The target is an HPt domain-containing protein.

Target sequence: MAEDSTSREAFNPARLLDIFDGDTPAIRQVIDETITLMRDILAKLAVGTEAARPQCRALVHELKGLSGNVGADQLHALSQEIEARLRDPSRDFSSCGCAELDEPYSRFLAGVERYLASGVSL

Starting binder sequence: SEEIEELRKRFERLKKRLERYLRENGMDDDDIDEFGERFDEVLEKIPGKTEEEVAKEVAKILVKFLRKVDYQ

In silico complex, binder last:
């Protein structure tokens, strides 16, 4: 059976439990604040252009950090790849694939919704 | 009160754990000191705040610093 990139988790809820050493109300607040920032970043990337390439690279770098820390491992992996594409001067902005981030972001949100709906506190 | 002191102790432990996490993931001492100072300002407000209100303030601070480090 071949492994694929979707074997990474869309949302790994144990990540924040490990960071916080247990279930606390702060975890839910961190998730909420992280989503607020991710939404803003993705909105800015959606209107990005070649002229804004350095700013978009910085935004993707921030998305990579947020994703890794919150357990959005699919979003983290793609953010890392897109950051590398944005650093490559041989690729124009349109070929860097910033819009590809929408799918793992949507999967992350769905994972968060399932986690919160389960009533499980970590 | 006893409830306020327990809440303060829980968030003091959290502060220490978060500072360790940030350091382990590459944050320098100056940024960690800034994080700690912002966190201490929240702890000073615990008389008069619920656990949820404290947790929200902590989350706002932490997320600003989490965007600077990458999970190892």
């Amino acid at each position: 059976m071949a492994e694929d990139s979707t074997s990474r988790e869309a949302f790994n809820p144990a990540r924040l439990l490990d960071i916080f050493d247990g279930d606390t109300p702060a975890i839910r607040q961190v998730i909420d604040e992280t989503i607020t920032l991710m939404r803003d970043i993705l909105a800015k990337l959606a209107v990005g252009t070649e002229a804004a390439r350095p700013q978009c690279r910085a935004l993707v770098h921030e998305l990579k950090g947020l994703s890794g820390n919150v357990g959005a491992d699919q979003l983290h992996a793609l953010s890392q790849e897109i950051e590398a594409r944005l650093r490559d001067p041989s690729r124009d902005f349109s070929s860097c694939g910033c819009a590809e981030l929408d799918e793992p972001y949507s999967r992350f949100l769905a994972g968060v919704e399932r986690y919160l709906a389960s009533g499980v506190s970590l | 009160s006893e409830e306020i002191e327990e809440l303060r102790k829980r968030f003091e432990r959290l502060k220490k754990r978060l500072e360790r996490y940030l350091r382990e993931n590459g944050m320098d001492d100056d940024d960690i000191d800034e994080f700690g100072e912002r966190f201490d300002e929240v702890l000073e407000k615990i008389p008069g705040k619920t656990e949820e209100e404290v947790a929200k303030e902590v989350a706002k601070i932490l997320v600003k610093f989490l965007r600077k480090v990458d999970y190892q």

All structures and binding outcomes here were computed, not measured.

In the first trial, R17L/Y21T, the interaction with the target was predicted to be greatly weakened. The binder's Arg17 had hydrogen-bonded to the backbone of target Asp18 and Ile19, and its Tyr21 to target Asn69. Leucine cannot make such bonds and only grazed the surface, while the short threonine kept Ile19 but no longer reached Asn69.

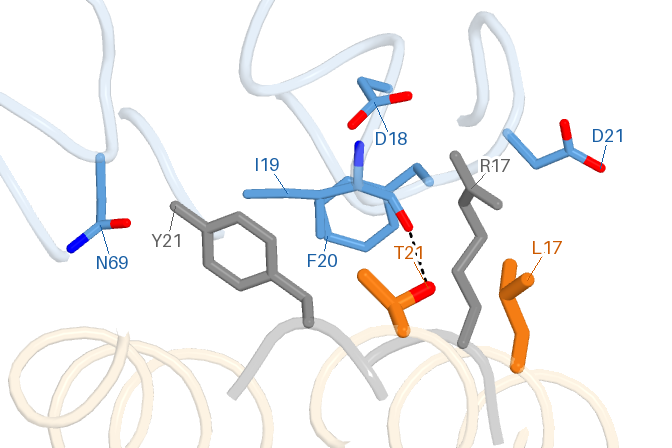
R17L/Y21T beside target Asp18, Ile19, Phe20 and Asn69, with old side chains gray, new ones orange and target residues blue. Throughout, dashed lines are the polar contacts of just the one model drawn; the text counts only contacts that most of the models share.

For D70E/Y71E, modelled binding deteriorated sharply. In the binder's tail, Asp70 had hydrogen-bonded to target His76, and Tyr71 had rested against target Arg15 and Gly68. Glu70 found a salt bridge to Arg15, but Glu71 made no lasting contact. The new charge pair apparently could not repay what was lost.

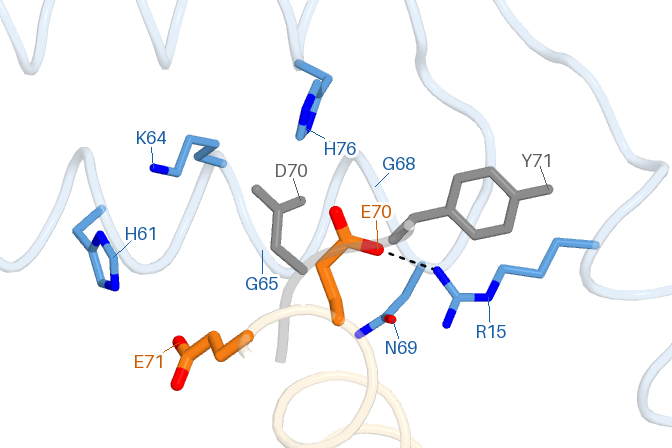
D70E/Y71E with target Arg15, Gly65, Gly68 and His76.

Per the model, R10L/L18D lowered affinity drastically, and the binder could not be placed reliably. Its Arg10 had only brushed target Pro25, whereas its Leu18 had leaned on target Phe20. A carboxylate against that greasy ring seemed the likelier culprit, though neither swap was tried alone.

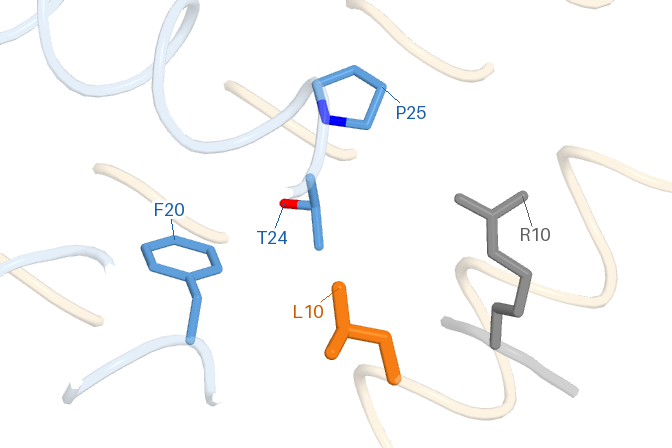
R10L, laid onto the earlier design's pose, near target Phe20, Thr24 and Pro25.

With Y71L, the predicted interaction was weakened. Leucine still touched target Arg15 and Gly68, and added Asn69 and a backbone hydrogen bond to His76, but binder Asp70 lost its own bond to that histidine. Perhaps a flat ring lay better across the arginine and glycine and held the tail in register.

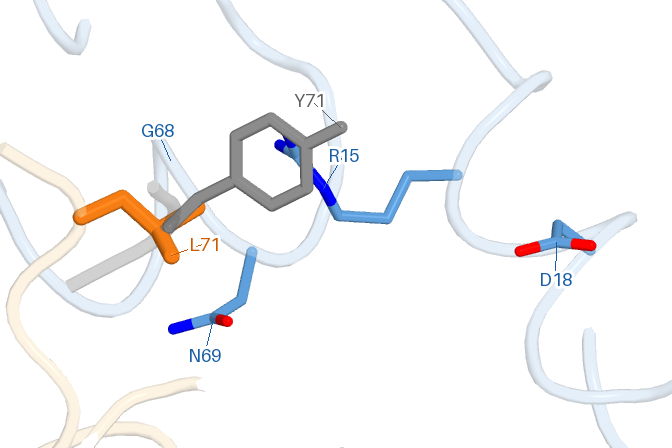
Y71L with target Arg15, Gly68 and Asn69.

For L62M, computed binding deteriorated. Methionine met target Phe20 as leucine had, but the binder's Leu18 lost contact with that ring, and its Ala55 and Lys56 let go of target Ala26 and Gln29. The longer, more flexible side chain may have unsettled the fit around Phe20.

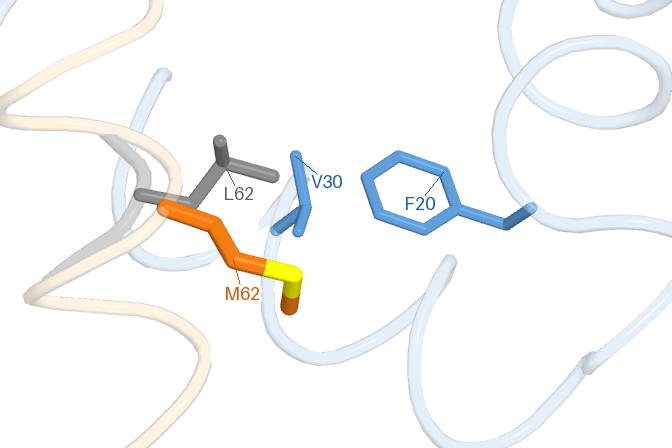
L62M with target Phe20 and Val30.

Per the model, L66F boosted affinity, and it became the working design. The binder's Leu66 had sat against target Asn69 and hydrogen-bonded to it through the backbone. Phenylalanine kept that arrangement and also reached target Val70, so the larger ring probably filled hydrophobic space that leucine had left open.

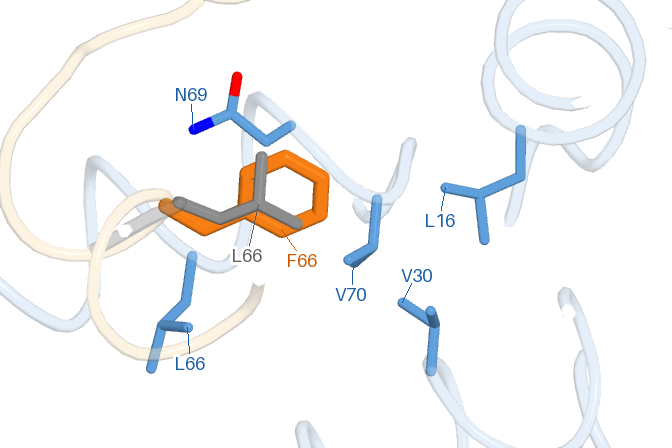
L66F with target Leu16, Val30, Leu66, Asn69 and Val70.

In G36V/R67K, the predicted interaction was strengthened, and both swaps were carried forward. Position 36, in the binder's second helix, had no steady contact with the target before or after. Lys67 lay along target Leu37, Glu62 and Leu66 as arginine had, but without the salt bridge to Glu62 in this model. The contacts did not explain the gain, and neither swap could be credited alone.

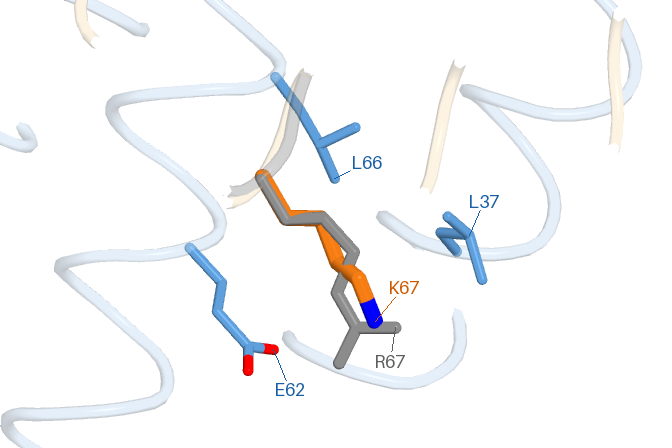
R67K with target Leu37, Glu62 and Leu66.

For R38E, predicted binding persisted essentially unchanged, and the swap was not kept. This position, also in the second helix, made no stable contact as arginine or glutamate, which was presumably why a full charge reversal mattered so little.

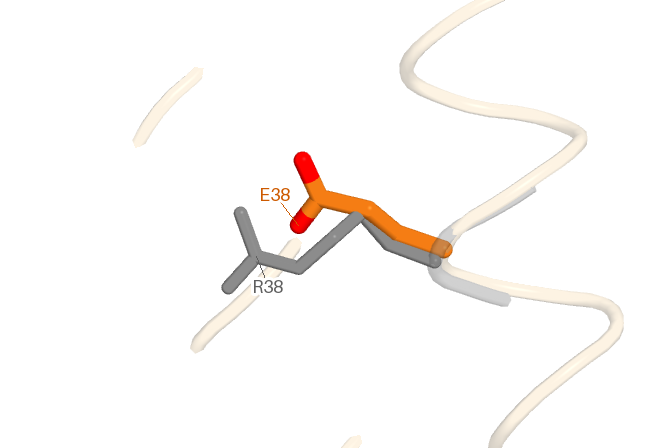
R38E, with no target residue close enough to be drawn.

Per the model, A55E/K60E boosted affinity, and the pair joined the working design. Glu55 kept alanine's contact with target Gln29 and extended to Pro25, while binder Phe66 now also touched target Leu16. Glu60 stayed against target Glu33, which put like charges together and would ordinarily be unfavorable. The added packing may have outweighed that, but the swaps were not separated.

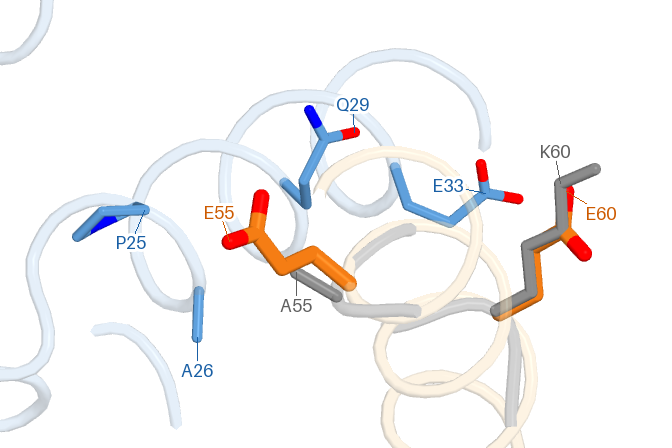
A55E/K60E with target Pro25, Ala26, Gln29 and Glu33.

With Y21T on its own, the modelled interaction was weakened. Threonine again held target Ile19 but lost both the packing and the hydrogen bond at Asn69, and binder Phe66 slipped off target Leu16. Tyrosine's advantage seemed to be reach, with a ring to cover Ile19 and a hydroxyl far enough out to meet Asn69.

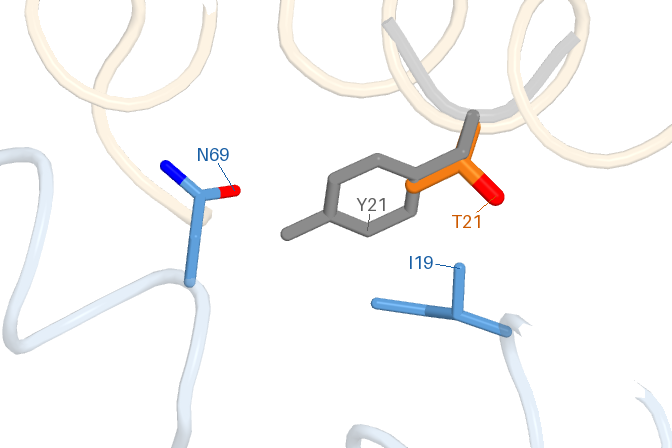
Y21T with target Ile19 and Asn69.

For K56S/A59H, predicted binding deteriorated severely. Binder Lys56 had only skimmed target Gln29 and Glu33, and serine made no steady contact. Ala59 had nestled against target Gln29 and Val30, whereas histidine engaged Asp23 and Ala26. The whole binder shifted, pulling its Leu18 off target Phe20. Most likely the imidazole was too bulky for alanine's place, though the serine may have contributed.

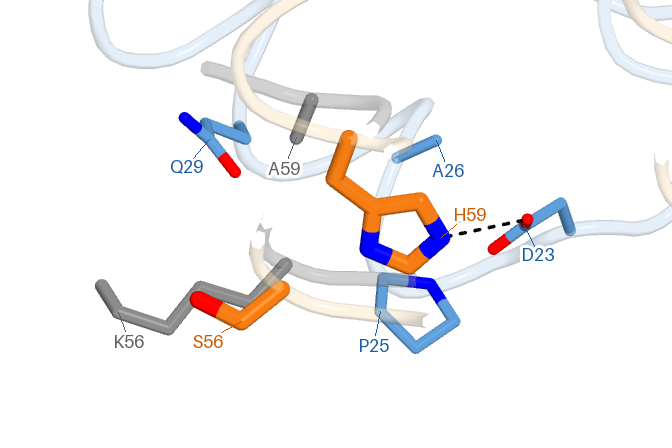
K56S/A59H, with the old binder laid onto the new pose, near target Asp23, Pro25, Ala26 and Gln29.

Per the model, Y21T/F66L lowered affinity steeply. Thr21 lost target Asn69 as before, and leucine at binder position 66 gave up target Leu16 and Val70. In the tail, Val69 and Asp70 lost their hydrogen bonds to target Asn69 and His76. The drop exceeded that for Y21T alone, which again pointed to the value of the phenyl ring.

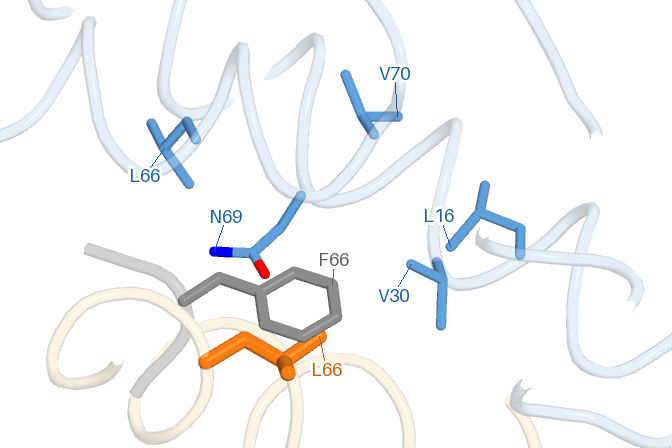
F66L with target Leu16, Val30, Leu66, Asn69 and Val70.

In A59T/F66S, the predicted interaction was greatly weakened, and no trustworthy binding mode emerged, so there were no new contacts to compare. Serine would leave the hydrophobic space by target Leu16 and Val70 unfilled, and a branched threonine might crowd target Gln29 and Val30. Either or both could have been responsible.

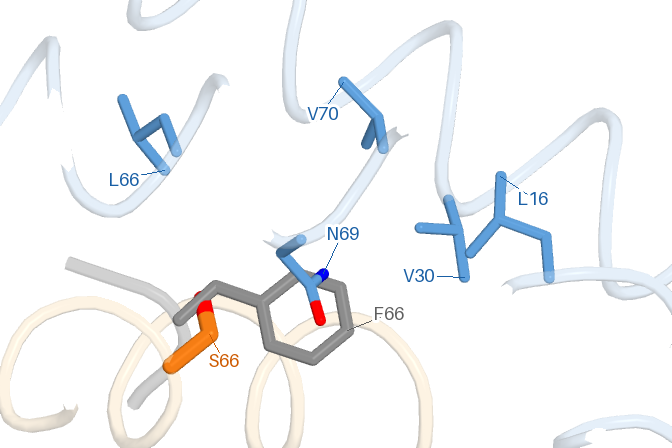
F66S with target Leu16, Val30, Leu66, Asn69 and Val70.

For R10Y/R17G, computed binding deteriorated markedly. In the working design, binder Arg10 formed a salt bridge with target Asp23, which tyrosine reduced to a neutral hydrogen bond. Glycine forfeited Arg17's bonds to the backbone of target Asp18 and Ile19, and may also have loosened the binder's first helix. This acidic stretch of the target appeared to prefer arginines.

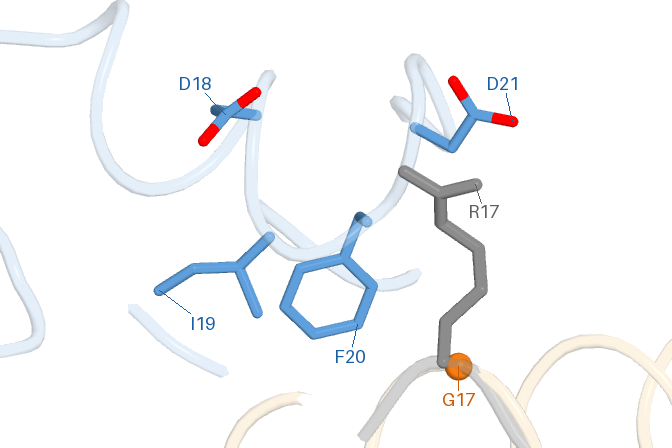
R17G with target Asp18, Ile19, Phe20 and Asp21.

Per the model, L18Q/E60F lowered affinity heavily. Gln18 left target Phe20 and only grazed Ile19. Phe60 removed the like-charge pairing with target Glu33 but scarcely touched it, and the tail's hydrogen bonds rearranged. As with aspartate earlier, a polar residue at binder position 18 probably suited Phe20 poorly, although this swap too came with a partner.

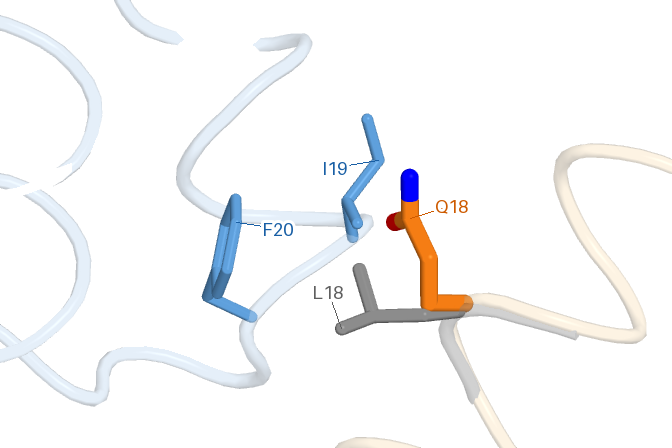
L18Q with target Ile19 and Phe20.

With V63I/K67N, the modelled interaction was much weakened. Ile63 kept target Glu33 but traded Leu37 for Val30 and Thr34. Lys67, which by then formed a salt bridge with target Glu62, gave way to a shorter, neutral asparagine that lost both the bridge and target Leu66, gaining a backbone hydrogen bond to His61. Binder Phe66 also came away from target Leu16 and Val70, suggesting that the third helix sat less well.

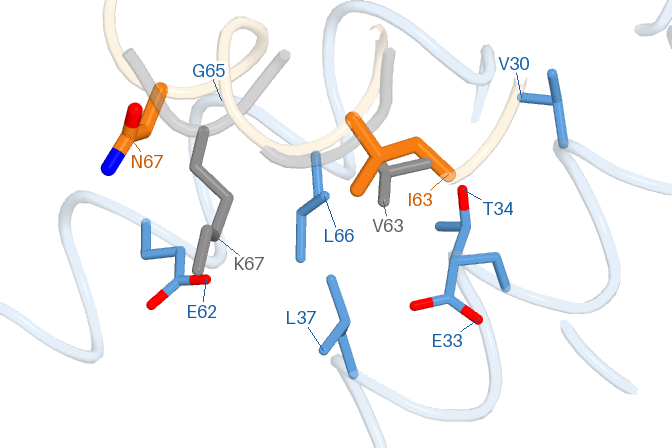
V63I/K67N with target Val30, Glu33, Thr34, Leu37, Glu62 and Leu66.

The best design overall therefore carried G36V/A55E/K60E/L66F/R67K. It was predicted to bind far better than the starting design, with a confidently modelled interface.

Final binder sequence: SEEIEELRKRFERLKKRLERYLRENGMDDDDIDEFVERFDEVLEKIPGKTEEEVEKEVAEILVKFFKKVDYQ

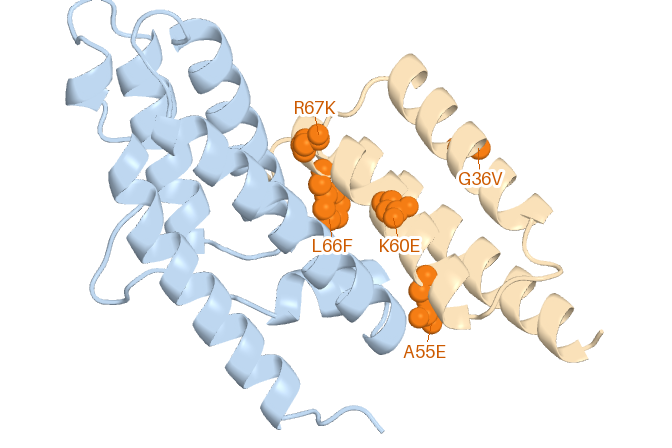
The final complex, with the target pale blue, the binder pale orange and side chains that differ from the start as orange spheres.

Taken together, the predictions favored a binder that gripped two hydrophobic sites with its first and third helices. Target Phe20 was best served by leucines at binder positions 14, 18 and 62, and the space by target Leu16 and Val70 by phenylalanine at 66. Between these sites, binder Tyr21 spanned target Ile19 and Asn69. Compact side chains, Ala59 and Val63, suited the target helix running from Gln29 to Leu37.

Around that core, the models favored arginines at binder positions 10 and 17 for target Asp23 and the Asp18–Ile19 backbone, and a long basic residue at 67 for target Glu62. They also favored a tail with Asp70 at target His76 and Tyr71 over target Arg15 and Gly68. Glutamates at 55 and 60 were supported only as a pair, as were Val36 and Lys67. The swaps to avoid, on these predictions, were smaller residues at 21 or 66, methionine at 62 and leucine at 71. Paired swaps also cautioned against polar residues at 18, extra bulk at 59 and losing the arginine at 17.